# Mutations in an antibody Fv against a DUF2007 protein

The target is a DUF2007 domain-containing protein from Chloroflexota.

Target sequence: MSWTYLITAPDQLIAEMWSELLSSYGVRARVRAGDTQSFLGVSAYPCRILVDEDDVDRAQELMKSELGVEFSDEP

Starting Fv, with the heavy chain (HC) and light chain (LC) each numbered sequentially: VH: EVQLVQSGAEVKKPGESLKISCKGSGYDFRFAIIGWVRQMPGKGLEWMGMIRVSRDKTYYSEKFKVQVTISADKSISTAYLQWSSLKASDTAMYYCARPDLSGTGSLEYWGQGTLVTVSS VL: DIVMTQTPLSLSVTPGQPASISCRSSQSLVNSLGNSRLHWYLQKPGQSPQLLIYEASNRFSGVPDRFSGSGSGTDFTLKISRVEAEDVGVYYCMQYFQRPYTFGQGTKVEIK

The predicted pose of the binder on its target:
Amino acid sequence: MSWTYLITAPDQLIAEMWSELLSSYGVRARVRAGDTQSFLGVSAYPCRILVDEDDVDRAQELMKSELGVEFSDEP
Amino acid sequence: EVQLVQSGAEVKKPGESLKISCKGSGYDFRFAIIGWVRQMPGKGLEWMGMIRVSRDKTYYSEKFKVQVTISADKSISTAYLQWSSLKASDTAMYYCARPDLSGTGSLEYWGQGTLVTVSS
Amino acid sequence: DIVMTQTPLSLSVTPGQPASISCRSSQSLVNSLGNSRLHWYLQKPGQSPQLLIYEASNRFSGVPDRFSGSGSGTDFTLKISRVEAEDVGVYYCMQYFQRPYTFGQGTKVEIK
Repeated sequence: MSWTYLITAPDQLIAEMWSELLSSYGVRARVRAGDTQSFLGVSAYPCRILVDEDDVDRAQELMKSELGVEFSDEP
Repeated sequence: EVQLVQSGAEVKKPGESLKISCKGSGYDFRFAIIGWVRQMPGKGLEWMGMIRVSRDKTYYSEKFKVQVTISADKSISTAYLQWSSLKASDTAMYYCARPDLSGTGSLEYWGQGTLVTVSS
Repeated sequence: DIVMTQTPLSLSVTPGQPASISCRSSQSLVNSLGNSRLHWYLQKPGQSPQLLIYEASNRFSGVPDRFSGSGSGTDFTLKISRVEAEDVGVYYCMQYFQRPYTFGQGTKVEIK
């Protein structure tokens, strides 16, 4: 299993919700905070979502079909 | 089609409890985020808080934190806003709203509103 | 808390004329991804609010192209190129940058 970047969510709440949806379809996902920690009780900092490199295409399709998230064709 | 349908108008006296509802349809409610917005008579919009349904995790504006309880029952796709002891100052229109699930935070879907009137 | 300040608070517009509404935030609403976390809503008389513009400049589905949004950072503008009778109501800007999320005071648009 090799963790590969999938997408960056705008905050931790959204990142966790997206990772839960992926997990409900059998796609393992990890949420990593960006370069800074949340403080002052806010979670406005973007969070990265990582998936198994073998699952990237399936994860992107689920994100599109279930959440309306679009991915760039340009890496 | 995504819809949020709220419970009907309420007329209450100070000190009474109240629980109003917001029933969602047309999407998977388990992954919903449902927010509550207050509009006092003749006033603007105020964000009260929200619930992340899958984890039953609530977030409150400090102003409302001790005045209301936000909850949800995912088995019937319903979010709730609840007061244990109403005050006359709670008289307002209350909206539920669902933010965009792709993460922009825009409130794309709104309930029709529940008017709560609290008077002696 | 991020304070959202709208100007003007009231507009009276001759039908067919343009209208412009300003929204200023007490701090930048641009996140590290470059997204402006600023949205515009219209509340028509007796109705729930409805989304018009998301992320400063994107029209929501079904919103007429006479509505446009612009701005970044702390200064944002909603423009209506030609006001119609159905555009009457109160316009709100809202930040979704950090909790608690906050609205501007609203701008009431009327036809004179």

The structures here are computed rather than measured, so read every effect on binding as a prediction.

## Step 1: HC A to S at position 32

HC A to S at position 32 against the starting baseline is about a tie in predicted binding. The alanine has no lasting target contact, and the serine only grazes target M17. Nearby, HC R52 gains packing on target L13 while HC F31 loses it on target M17, perhaps an even trade. The alanine stays.

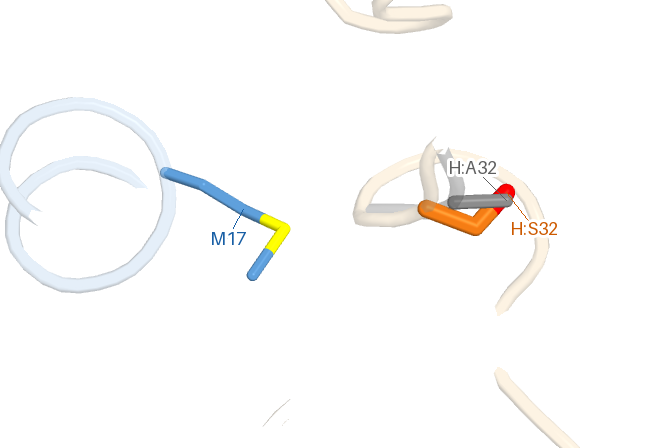
HC A to S at position 32, with the old side chain gray, the new one orange and target M17 blue. These views use one predicted model apiece and draw its polar contacts as dashes; the description keeps to bonds found in a majority of the models.

## Step 2: HC D to N at position 28 and I to L at position 33

The variant with HC D to N at position 28 and I to L at position 33 shows better predicted binding and becomes the baseline. Neither residue at 28 holds a target contact. HC I33 rests on target L13, whereas leucine, branching farther from the backbone, also reaches M17 a helical turn away.

HC R52 picks up target M17 as HC F31 lets it go, and HC R55 stops packing against target E20. Broader hydrophobic coverage by leucine is a plausible cause, but the two mutations cannot be separated.

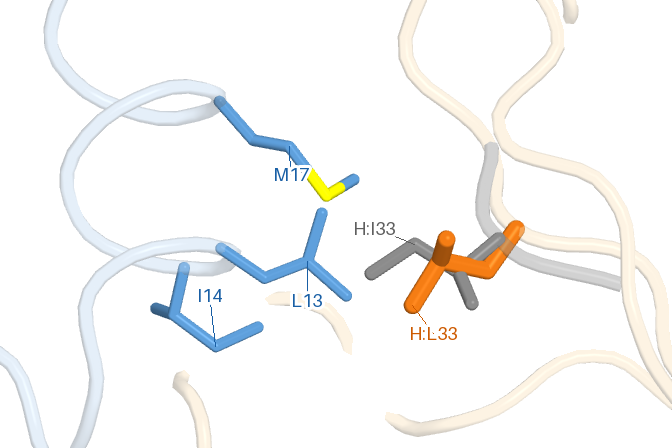
HC I to L at position 33, with target L13, I14 and M17.

## Step 3: LC S to G at position 32

With LC S to G at position 32, predicted binding improves, and the glycine is carried forward. The serine packs against target P46, which glycine hardly reaches, but neighboring LC L33 gains target P10. Glycine's backbone freedom may let CDR-L1 settle that leucine against the nonpolar proline ring.

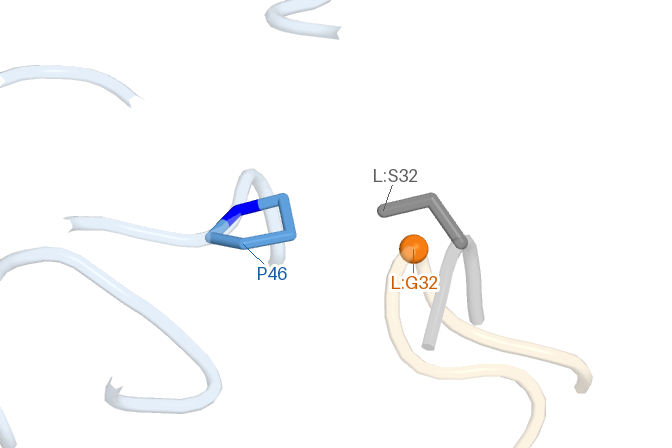
LC S to G at position 32, with target P46.

## Step 4: HC R to I at position 55 and G to N at position 103

Set HC R to I at position 55 and G to N at position 103 against the baseline, and the predicted advantage goes to the baseline. Isoleucine cannot keep the salt bridge from HC R55 to target E20. In CDR-H3, G103 lies lightly against target P10, I14 and W18, while asparagine finds no steady partner.

LC L33 also loses target P10. New packing by HC F31, HC L101 and LC R37, on target S24, M17 and P10 respectively, apparently fails to compensate. Either mutation could be responsible.

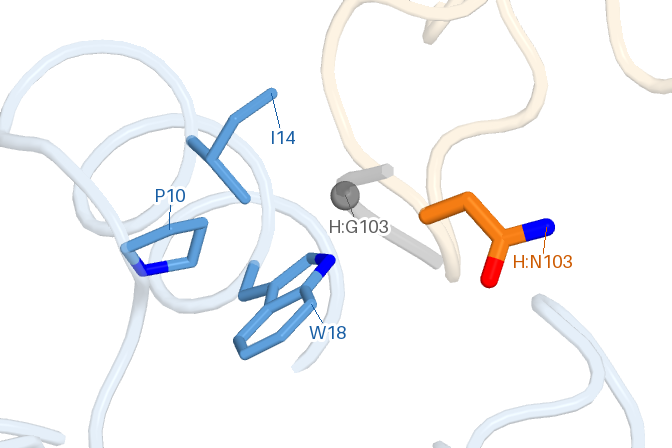
HC G to N at position 103, with target P10, I14 and W18.

## Step 5: HC G to D at position 103

The variant with HC G to D at position 103 shows much poorer predicted binding. Aspartate keeps none of the glycine's light contacts, and LC L33 again leaves target P10, although HC L101 gains target M17. A carboxylate is costly to strip of water and probably suits this largely nonpolar patch badly, though size alone could be the trouble.

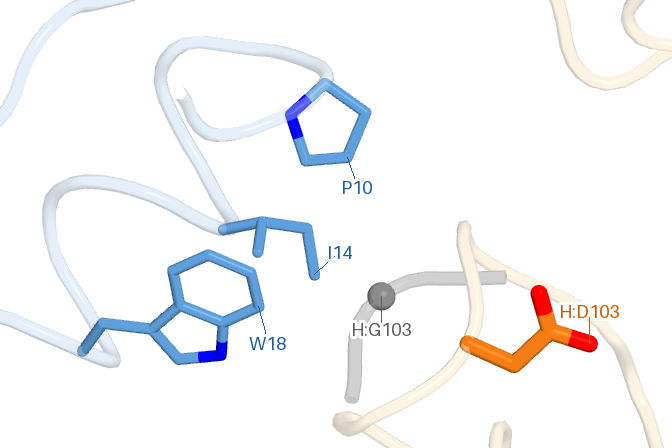
HC G to D at position 103, with target P10, I14 and W18.

## Step 6: HC G to V at position 103

As for HC G to V at position 103, modeled binding suffers badly. Of the glycine's neighbors, valine brushes only target P10, and HC Y59 comes off target L13. Since a nonpolar residue also fares so poorly, charge cannot be the whole explanation. More likely the loop has no room for a side chain here, or needs a backbone conformation that favors glycine.

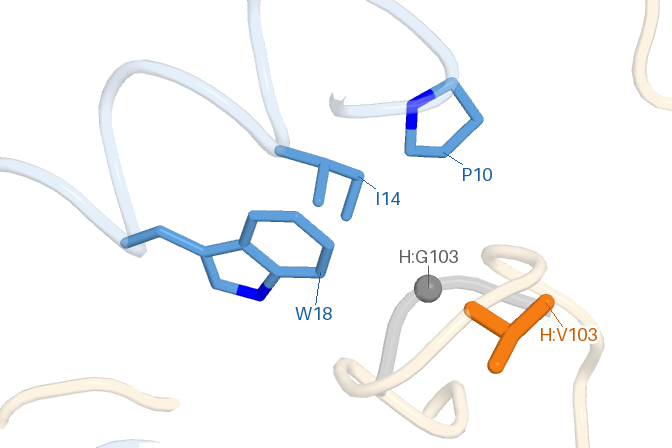
HC G to V at position 103, with target P10, I14 and W18.

## Step 7: HC G to E at position 103 and LC F to L at position 97

HC G to E at position 103 with LC F to L at position 97 leaves a large predicted advantage with the baseline. Glutamate makes no stable contact, and LC L33 loses target T8 and P10. LC F97 skims target S43 and A44, its replacement only A44. The result fits a need for glycine at HC 103, though the LC mutation may contribute.

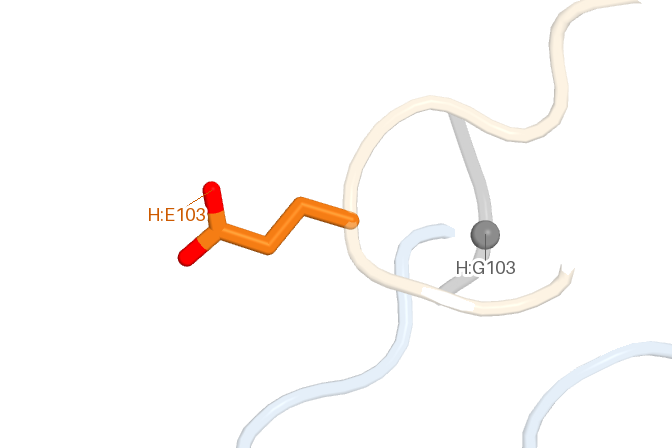
HC G to E at position 103, with the old binder laid onto the new pose and no target residue near enough to draw.

## Step 8: HC A to S at position 32

On the current baseline, the variant with HC A to S at position 32 shows better predicted binding, and it is kept. Alanine and serine both just graze target M17, but adjacent HC F31 gains packing on target S24. The small hydroxyl may adjust how CDR-H1 presents that ring. This same mutation ties in step 1, so its value seems to depend on the changes adopted since.

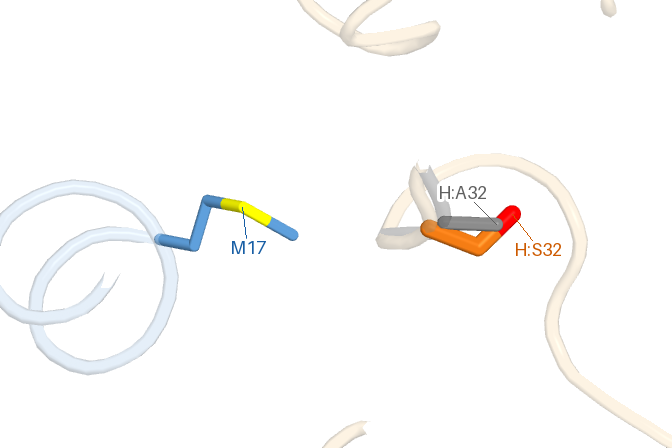
HC A to S at position 32, with target M17.

## Step 9: HC R to Q at position 52

With HC R to Q at position 52, predicted binding suffers. This CDR-H2 arginine forms salt bridges to target E16 and E20 and lies against M17. Glutamine packs against target L13 and M17 but offers no charge. HC R55 now packs and pairs with target E16, yet that seems an inadequate substitute for a positive charge at 52, so the arginine stays.

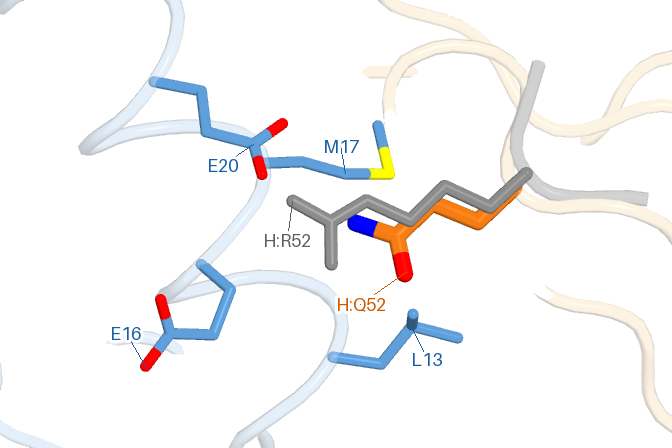
HC R to Q at position 52, with target L13, E16, M17 and E20.

## Step 10: LC N to I at position 31

LC N to I at position 31 versus the baseline comes out in the baseline's favor for predicted binding. Asparagine hardly meets target P10, whereas isoleucine packs against target A44 and Y45, and LC R37 gains a hydrogen bond to the target P10 backbone. However, LC L33 loses target P10 and P46. The leucine's seat on those prolines may be worth more than the new contacts.

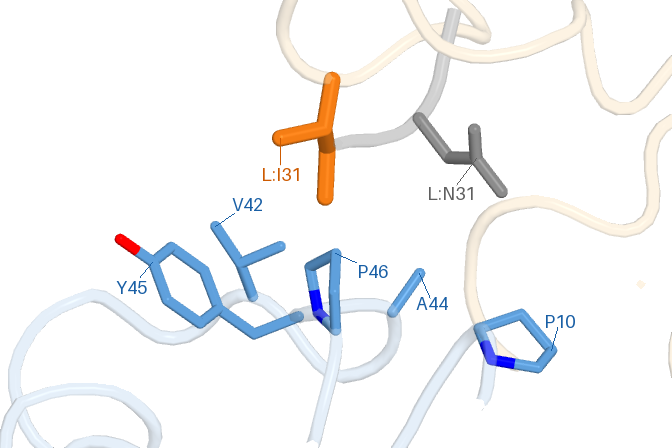
LC N to I at position 31, with target P10, V42, A44, Y45 and P46.

## Step 11: HC F to I at position 31 and L to N at position 101

The variant with HC F to I at position 31 and L to N at position 101 shows far poorer computed binding. The phenylalanine spans target E20, L21 and S24, while isoleucine reaches only E20. At 101, asparagine retains both the backbone hydrogen bond to target W18 and the packing on target L67, but puts a polar amide against a greasy surface. Lost ring coverage, that mismatch or both could explain the drop.

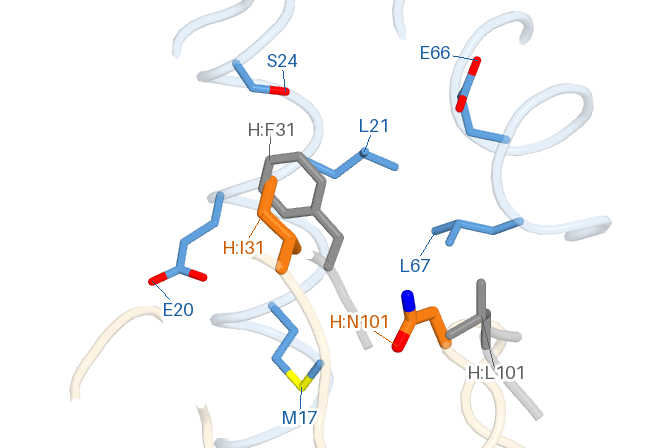
HC F to I at position 31 and L to N at position 101, with target M17, E20, L21, S24, E66 and L67.

## Step 12: HC Y to G at position 59 and S to A at position 102

For HC Y to G at position 59 together with S to A at position 102, predicted binding declines. Glycine removes the ring that rests on target L13 and leaves no contact in its place. Alanine at 102 packs against target V69 as serine does. Uncovering target L13 looks the likelier cost, though this pair does not isolate it.

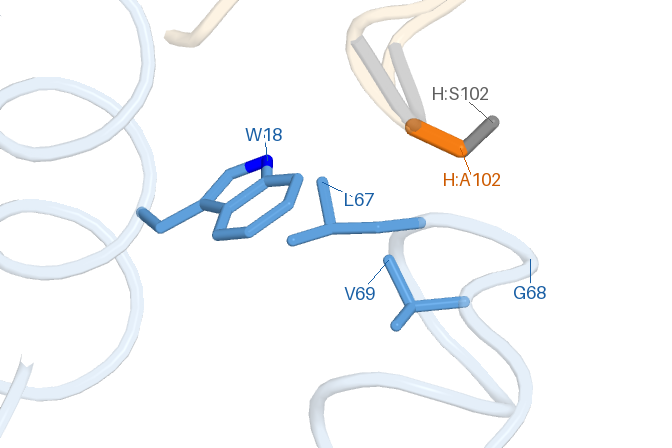
HC S to A at position 102, with target W18, L67, G68 and V69.

## Step 13: HC S to L at position 32 and L to T at position 33

Against HC S to L at position 32 plus L to T at position 33, the baseline holds a wide predicted advantage. In the baseline, HC S32 grazes target M17 and HC L33 covers target L13 and M17. The variant cannot be placed reliably on the target, so it offers no contacts to interpret. On chemistry alone, leucine might crowd position 32, while threonine is shorter and more polar than the leucine it replaces.

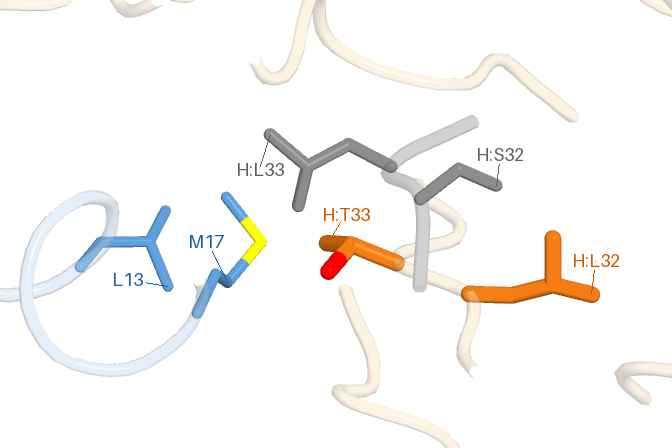
HC S to L at position 32 and L to T at position 33, with target L13 and M17.

## Step 14: HC S to Q at position 32 and S to L at position 102

The variant with HC S to Q at position 32 and S to L at position 102 shows poorer predicted binding. Glutamine still only brushes target M17, and leucine keeps the serine's packing on target V69. The contacts do not explain the loss, although neither larger side chain finds a new partner. Both serines stay.

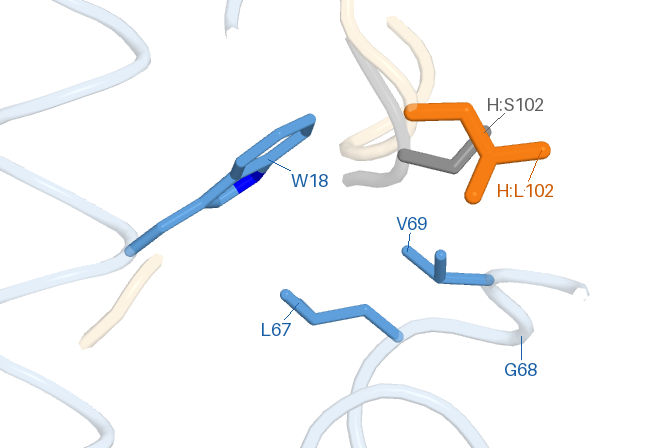
HC S to L at position 102, with target W18, L67, G68 and V69.

## Step 15: HC Y to L at position 59

With HC Y to L at position 59, modeled binding weakens. Tyrosine packs against target L13, which leucine scarcely reaches, and a new hydrogen bond from HC R52 to the target E16 backbone does not appear to make up for it. In line with step 12, this position seems to need the reach and flat face of a ring.

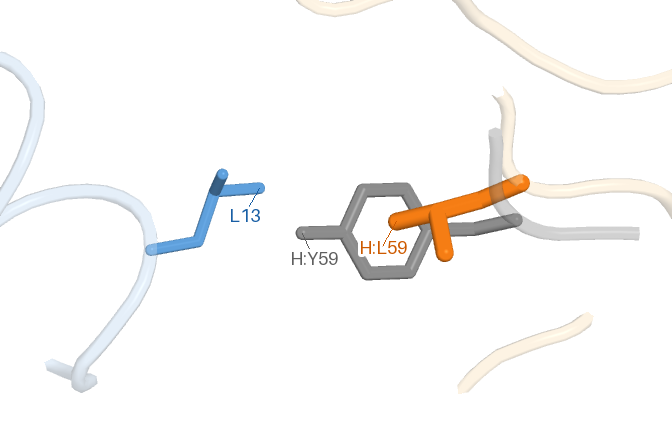
HC Y to L at position 59, with target L13.

## Step 16: LC P to I at position 100

LC P to I at position 100 against the baseline is roughly a predicted tie, so proline stays. Neither residue makes a steady target contact. Elsewhere in CDR-L3, LC Y96 gains a hydrogen bond to target D11, LC F97 settles on target S43 and LC R99 on target L13. These added contacts bring no clear benefit, and it is not evident why.

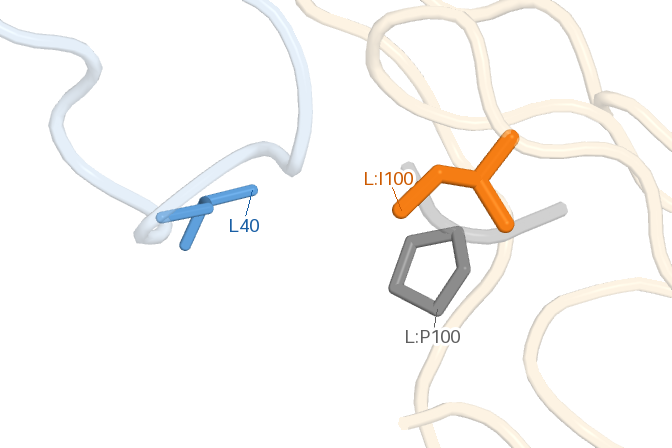
LC P to I at position 100, with target L40.

## Step 17: HC E to D at position 108

The variant with HC E to D at position 108 shows better predicted binding and becomes the baseline. Neither acid engages the target steadily, so the contacts leave the gain unexplained. Aspartate holds the same charge closer to the backbone and might help shape the base of CDR-H3, but that is conjecture.

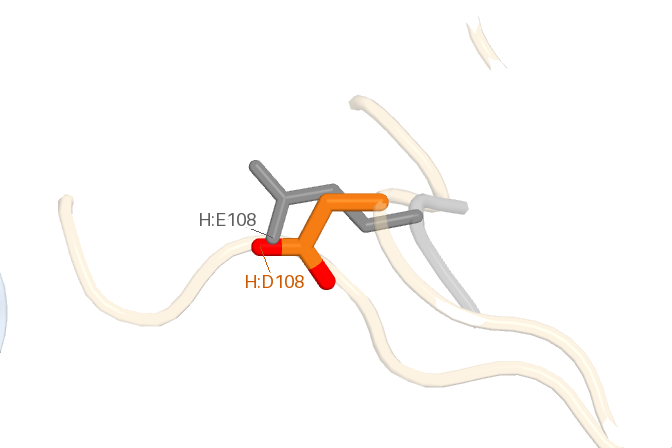
HC E to D at position 108, with no target residue near enough to draw.

## The final design

The best design is the baseline after step 17, with far better predicted binding than the start. Its HC carries D to N at position 28, A to S at position 32, I to L at position 33 and E to D at position 108. Its LC carries S to G at position 32.

Final sequence: VH: EVQLVQSGAEVKKPGESLKISCKGSGYNFRFSLIGWVRQMPGKGLEWMGMIRVSRDKTYYSEKFKVQVTISADKSISTAYLQWSSLKASDTAMYYCARPDLSGTGSLDYWGQGTLVTVSS VL: DIVMTQTPLSLSVTPGQPASISCRSSQSLVNGLGNSRLHWYLQKPGQSPQLLIYEASNRFSGVPDRFSGSGSGTDFTLKISRVEAEDVGVYYCMQYFQRPYTFGQGTKVEIK

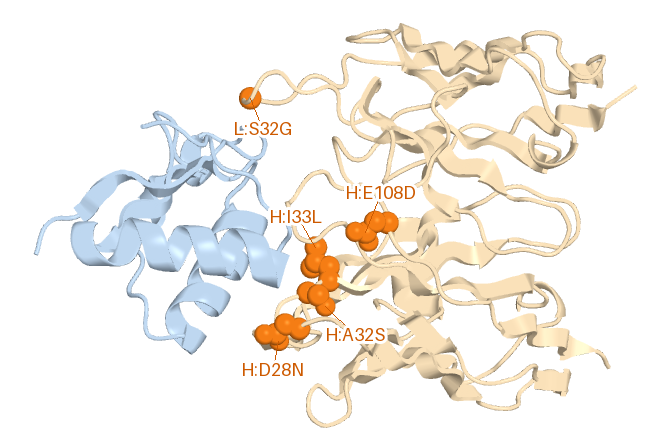
The whole final complex, with the target pale blue, the binder pale orange and side chains that differ from the start as orange spheres.

## What this target wants from a binder

The final interface is modeled with confidence and centers on a target helix with both nonpolar and acidic side chains. The predictions favor broad hydrophobic cover there: a ring at HC 31 over target E20, L21 and S24, leucine at HC 33 on target L13 and M17, and tyrosine at HC 59 on target L13. They also favor positive charge opposite the acids, with HC R52 bridging target E16 and E20. Target E20 also takes a salt bridge from HC R55 and a hydrogen bond from HC S54.

Alongside, the models favor nonpolar HC L101 on target L67, with its backbone hydrogen-bonded to target W18. Small HC S102 sits on target V69 and bonds backbone to backbone with target L67, while LC L33 covers target T8, P10 and P46. Serine at HC 32, glycine at LC 32 and aspartate at HC 108 appear to help indirectly.

Most consistently, the predictions argue against replacing glycine at HC 103. They also disfavor neutralizing HC R52, removing the ring at HC 59 and gaining contacts at the expense of LC L33. Bulk at HC 32 or 102 and polar residues at HC 33 or 101 look unfavorable too, though that evidence comes only from paired mutations.